The starting design, an 86-residue minibinder, lay with its first strand paired along a strand of its target, a PqqD family protein from Bacteroidales. Its N-terminal loop rested against the target's helices, while its second and third helices covered part of the target's sheet. All structures here were computed, and every effect on binding is a prediction rather than a measurement.

Target sequence: MKIDNNYKLRDIAGECIVVNQGTEQVSMTRIISLNESARTLYEALQGKDFETEDAAKVLVDTYQISQEQALTDAAKWISGLQKCGIIE

Starting binder: NNPPVPQAYIVDENPEVMESLLDEPGAYQLLRDMLRRLEKIGRKLEAMEPEDEEEARFLRSLRRFIRKNIRLLRRLVRIARRRPNQ

Modelled complex:
Amino acid sequence: MKIDNNYKLRDIAGECIVVNQGTEQVSMTRIISLNESARTLYEALQGKDFETEDAAKVLVDTYQISQEQALTDAAKWISGLQKCGIIE
Amino acid sequence: NNPPVPQAYIVDENPEVMESLLDEPGAYQLLRDMLRRLEKIGRKLEAMEPEDEEEARFLRSLRRFIRKNIRLLRRLVRIARRRPNQ
């Protein structure tokens, strides 16, 4: 699975948002606010073909949580972004 | 010390999508968290100076989007507060 390259990460004074900017014009139909750990996943996985296990490994390596917890958290994060079409 | 769970708060231009959040478990806390995040972003945006005309257009569009959704979220928070089982 891949993150849609049209969705760009922006830092707005310490707040991380994702907006669709892949076309020649800014489309403001949806914004996504990411917390710190979600930003870490997005930055690590953007531009890559990945599986749920790859996202879980990022969480384990960064936050030293159990693999079971990391798989649960990663799957939930992926599912949310798949529903809105950011992860394909 | 609990590690942070990755979270993505999705704000959509369609008010029906946002209103559907009232039916989610924990709707009051979810909508309050979303509102707090948008209010913080909106305040930070006021202080930003665009570097060129393209960024100025982007900031105007983003400010407009955020103001509209802050107003909607404030209404939804009031509705959710009246539903203690939500």

Binder residues Gln7, Tyr9, Val11 and Glu13 made backbone hydrogen bonds with target Asn35, Ser33, Ile31 and Thr29, respectively. Each step introduced substitutions into the best design so far, the parent, and was judged against it.

The first step, A8Y, made predicted binding weaker. Ala8, on the binder's strand, had only grazed target Ile32, Ser33, Leu34 and Leu81. Tyrosine packed against Ile32 and Gly80, but binder Leu62 lost contact with target Ile31, so the bulky ring may have shifted the fit.

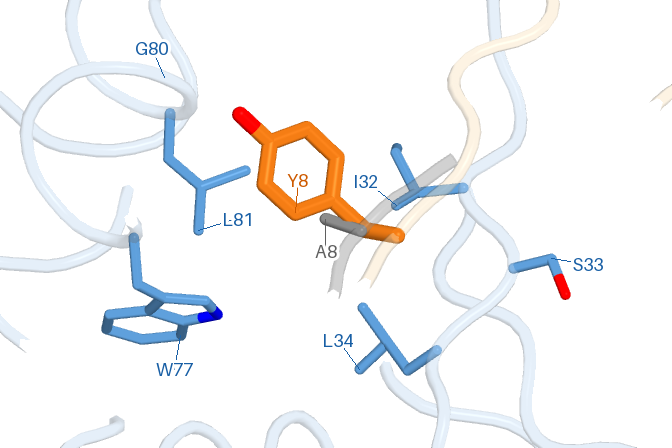
A8Y near target Ile32, Gly80 and Leu81, with the old side chain gray, the new one orange and target residues blue. Each close-up shows one of several predicted models, with close polar atoms joined by dashes; the discussion ignores those that don't recur across predictions.

With L62N, predicted affinity fell. Leu62, on the binder's third helix, had sat against target Ile12, Ile17, Met28 and Ile31. Asparagine kept only Met28, which binder Phe58 no longer touched. A polar amide was probably a poor match for this greasy patch.

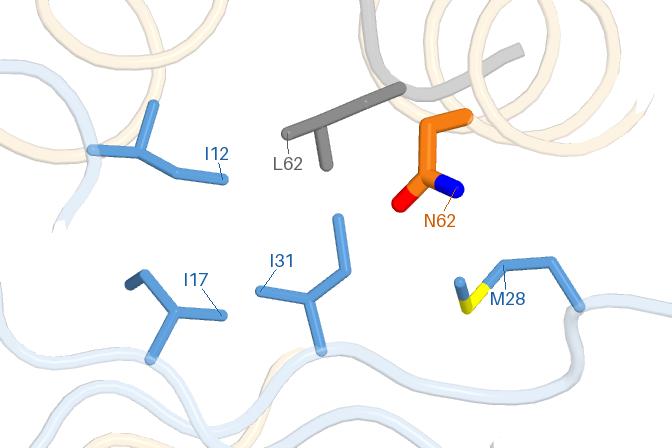
L62N beside target Ile12, Ile17, Met28 and Ile31.

F58E and F65H together made the modelled interaction far weaker. On the same helix, Phe58 had covered target Arg10, Val26 and Met28, and Phe65 the target stretch from Met28 to Ile31. The variant could not be placed reliably. Loss of hydrophobic cover is a plausible cause, though neither substitution can be blamed individually.

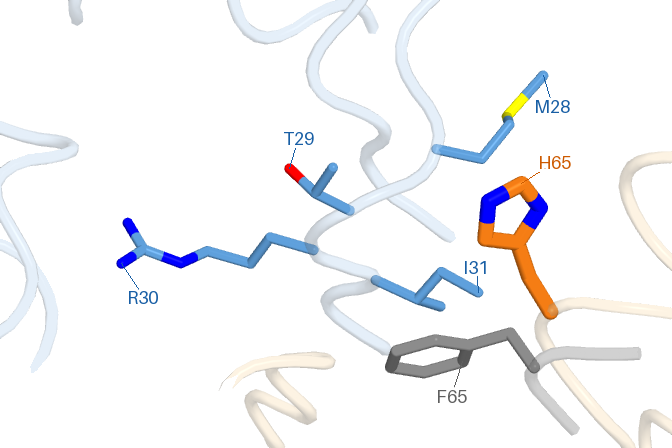
F65H with target Met28, Thr29, Arg30 and Ile31.

The L62E variant was predicted to bind far worse. It gave no trustworthy pose from which to read contacts, but burying a carboxylate where leucine had met the target's isoleucines and Met28 would presumably cost even more than burying a neutral amide.

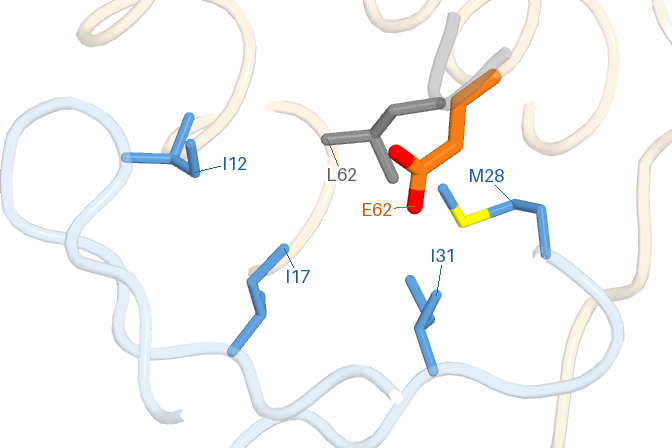
L62E laid onto the parent's pose, with target Ile12, Ile17, Met28 and Ile31.

Combining E13F with L62F lowered predicted affinity sharply. Phe13, just past the binder's strand, kept the backbone bond and packing with target Thr29 and added Ile31. Phe62 exchanged target Ile17 for Val19. Meanwhile binder Ile41, Met48 and Phe65 lost their packing against target Glu15, Ile12 and Arg30, respectively. The added bulk may have unseated the helices, but the share of each ring is unknown.

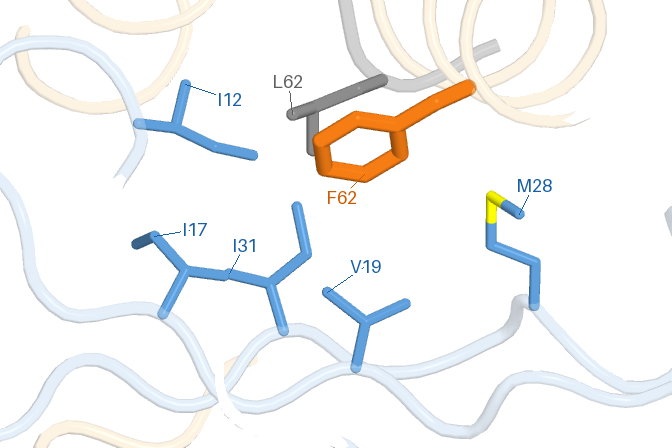
L62F among target Ile12, Ile17, Val19, Met28 and Ile31.

P6I was inferior by the score. Pro6, in the binder's N-terminal loop, had nestled among target Ser37, Ala38, Leu41, Leu59, Asp73 and Trp77. Isoleucine retained all but Ser37, and the backbone of binder Pro4 lost its hydrogen bond to that serine. Proline's rigid ring probably shaped the loop as well as filling the pocket.

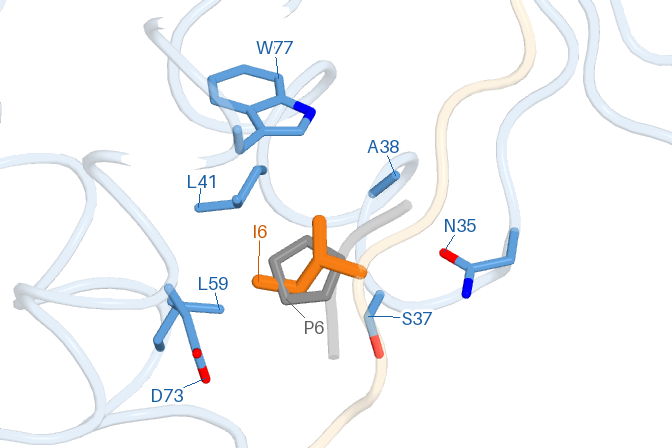
P6I among target Ser37, Ala38, Leu41, Leu59, Asp73 and Trp77.

K40R made predicted binding stronger, and this variant became the parent. From the binder's second helix, arginine packed against target Glu15 and formed a salt bridge with it, just as lysine had, while binder Pro4 lost contact with target Tyr63. The broad guanidinium group may pair better with a carboxylate, although the contacts alone did not explain the gain.

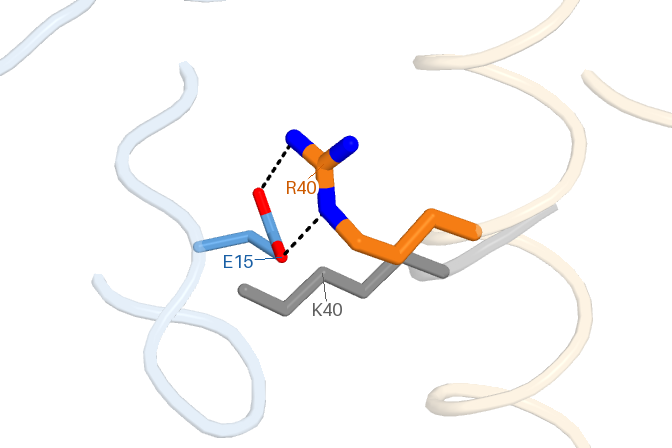
K40R beside target Glu15.

The next step paired I10R with L62I, and the modelled interaction got much weaker. Ile10, on the binder's strand, had lain against target Arg30, Ile32 and Cys84. Arginine kept the latter two but brought its positive charge close to Arg30. Binder Leu62 touched target Met28 and Ile31 in this parent, whereas isoleucine reached only Met28. Charge repulsion and poorer packing could both have contributed.

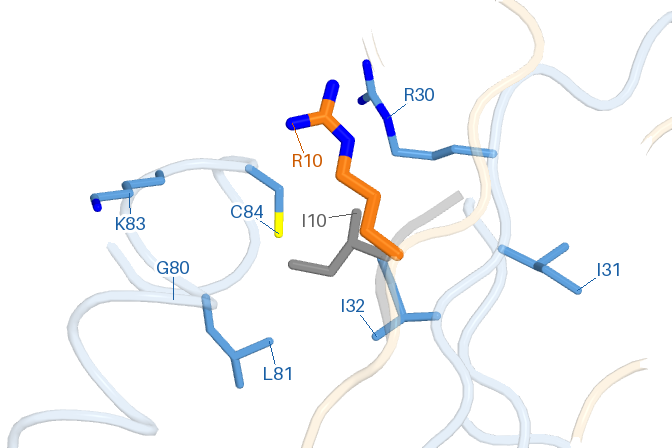
I10R near target Arg30, Ile32 and Cys84.

Predicted affinity fell with P6A. Alanine still touched target Ser37, Ala38 and Trp77 but no longer reached Leu41, Leu59 or Asp73. Since a larger and a smaller side chain had both done worse, the site seemed to favor proline's particular shape and stiffness.

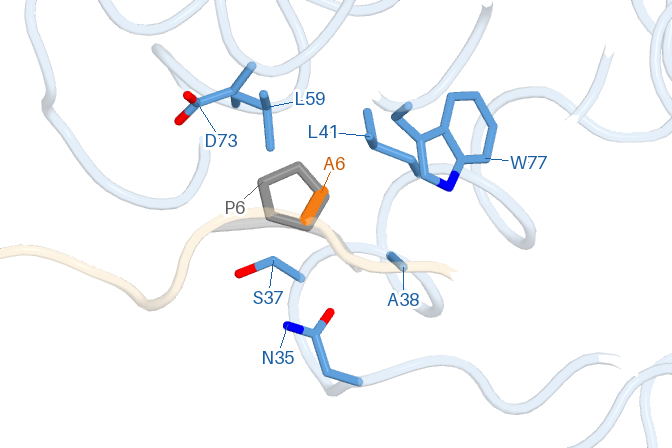
P6A with target Ser37, Ala38, Leu41, Leu59, Asp73 and Trp77.

R37Y left predicted binding far weaker. Arg37, on the binder's second helix, hydrogen-bonded to target Ser33, and tyrosine both bonded to and packed against that serine. However, binder Val11 and Ile66 lost contact with target Ile31, and binder Arg40 lost its packing against target Glu15. Accommodating the stiff ring apparently disturbed the surrounding interface.

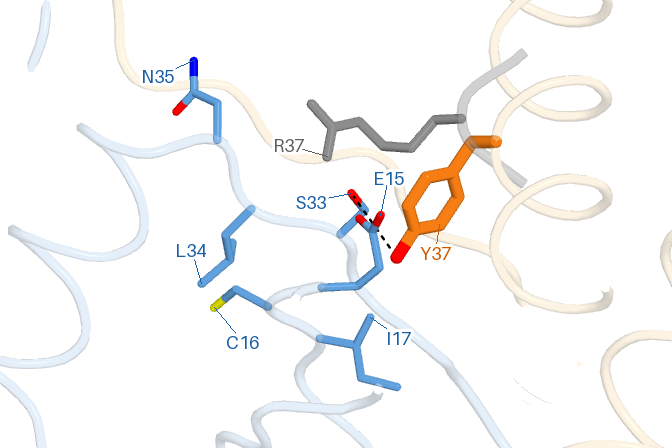
R37Y near target Glu15, Ile17, Ser33 and Asn35.

After F65N, predicted affinity was essentially unchanged, and the parent was kept. Where phenylalanine had spanned target Met28 to Ile31, asparagine touched Ile31 and hydrogen-bonded to the backbone of Met28. Binder Val11 and Ile66 lost their contact with Ile31. The new bond may have offset the reduced packing.

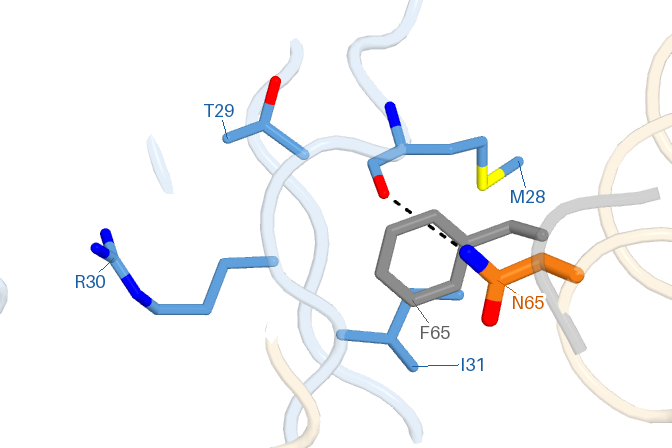
F65N beside target Met28, Thr29, Arg30 and Ile31.

D12F was predicted to bind much worse. Asp12, on the binder's strand, had formed a salt bridge with target Arg30. Phenylalanine instead lay against target Thr29 and Ile31 and made a backbone bond with Ile31. The backbone bond to Thr29 passed from binder Glu13 to Asn14, Glu13 took over the salt bridge, and binder Ile10 left target Arg30 and Cys84. This suggested that the strand had slipped out of a register that aspartate helped to hold.

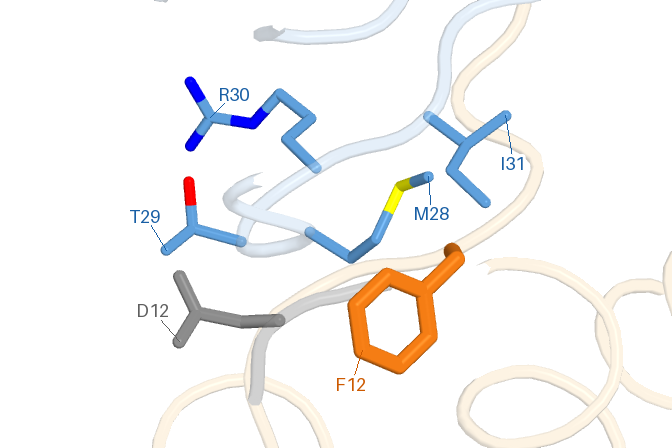
D12F with the old binder laid onto the new pose, beside target Met28, Thr29, Arg30 and Ile31.

With R37T, predicted affinity rose, and the substitution joined K40R in the parent. Threonine gave up arginine's hydrogen bond and merely brushed target Ser33, so no new contact accounted for the gain. Taken with the tyrosine result, it suggested a crowded spot where a compact side chain mattered more than a bond to the serine.

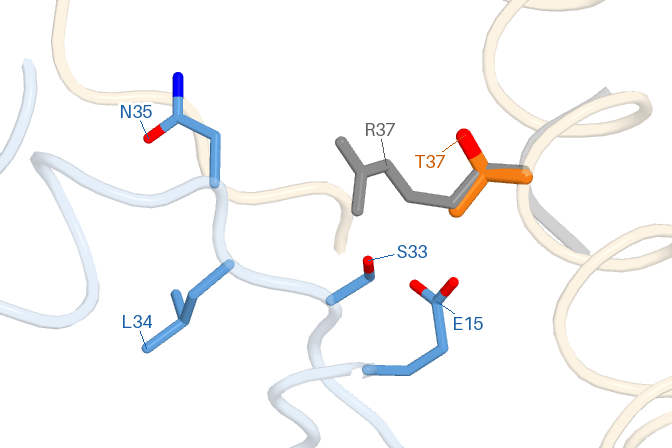
R37T near target Glu15, Ser33, Leu34 and Asn35.

Y9L made no appreciable difference to predicted binding and was not kept. Leucine preserved the strand's backbone bond to target Ser33, an interaction that needs no aromatic ring. Binder Leu38 and Leu62 picked up target Ile31 and Ile12, respectively, while binder Ile10 lost target Arg30.

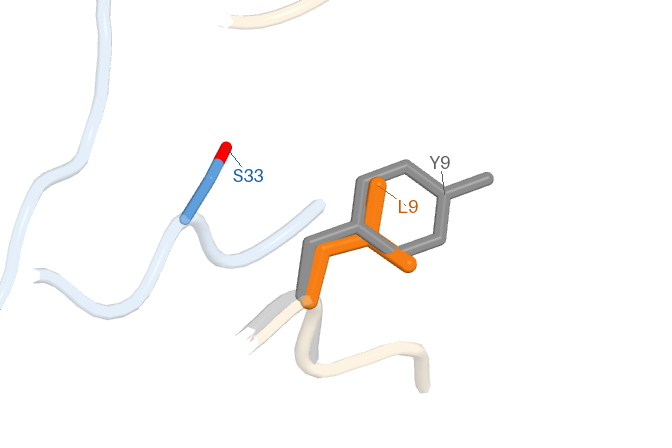
Y9L beside target Ser33.

F65L came out about level by the score, so the parent stayed. Leucine retained phenylalanine's contacts with target Met28, Arg30 and Ile31 but not Thr29, and binder Ile10 lost target Ile32. As with asparagine, the ring at this position appeared dispensable.

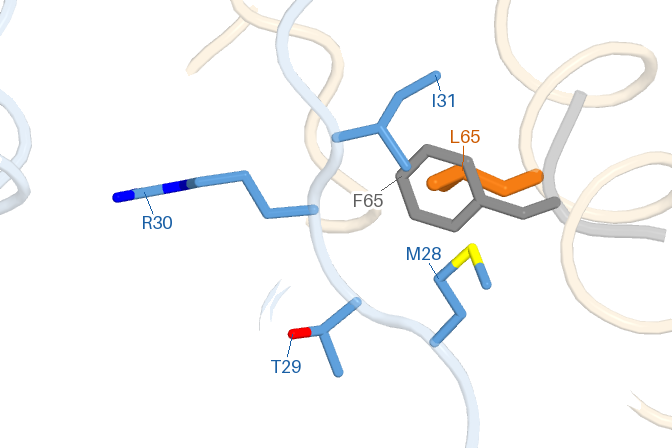
F65L with target Met28, Thr29, Arg30 and Ile31.

When P4R and V11Y were made together, the modelled interaction got stronger, and both were kept. In the binder's loop, Arg4 packed against target Tyr63 and gave up proline's backbone bond to target Ser37, while binder Pro3 left Tyr63 and bonded to Ser37 through its backbone. On the strand, Tyr11 kept valine's backbone bond and packing with target Ile31. Binder Lys44 lost contact with target Ala13. The rearranged loop or the larger ring may have helped, but neither substitution was tried alone.

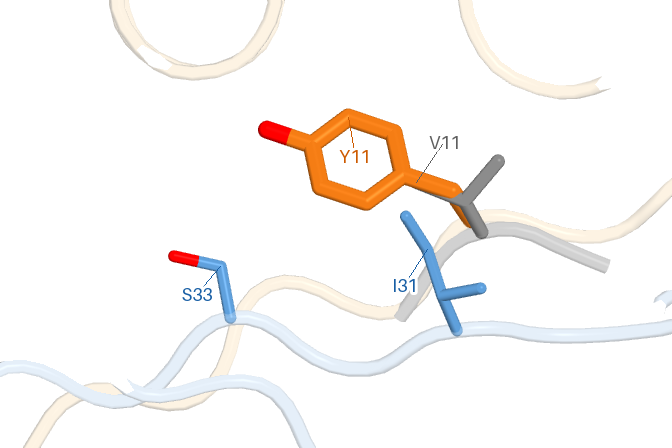
V11Y beside target Ile31 and Ser33.

The best design overall carried P4R, V11Y, R37T and K40R. It was predicted to bind far better than the start, and its interface was modelled with confidence.

Final binder: NNPRVPQAYIYDENPEVMESLLDEPGAYQLLRDMLRTLERIGRKLEAMEPEDEEEARFLRSLRRFIRKNIRLLRRLVRIARRRPNQ

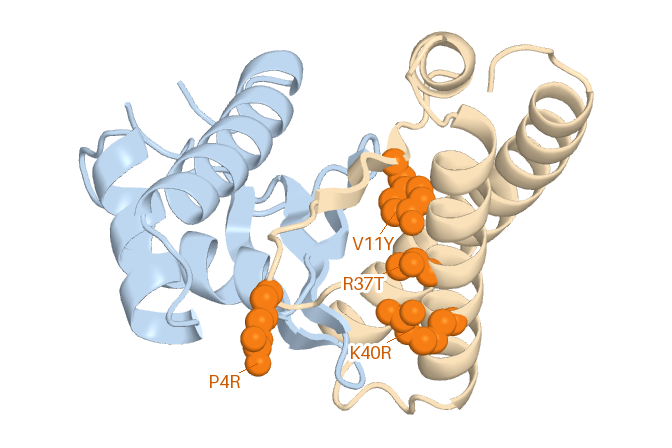
The whole final complex, with the target pale blue, the binder pale orange and side chains that differ from the start as orange spheres.

For this target, the predictions favored a binder strand held in register along target Thr29 to Asn35, with hydrophobic Ile10 against target Ile32 and Cys84 and acidic Asp12 facing target Arg30. On one side, they favored binder Pro6 in the pocket by target Trp77. On the other, they favored binder Leu62 on the nonpolar patch around target Met28 and Ile31, with binder Phe58 alongside, although that ring was never changed alone. The binder's second helix did best with arginine at 40, paired with target Glu15, and a compact threonine at 37. Binder Arg4 and Tyr11 were favored as a pair, while positions 9 and 65 tolerated the single substitutions tried. The predictions argued against tyrosine at 8 or 37, polar or charged side chains at 62, replacing Pro6, an aromatic ring at 12 and, less certainly, a positive charge at 10 beside target Arg30.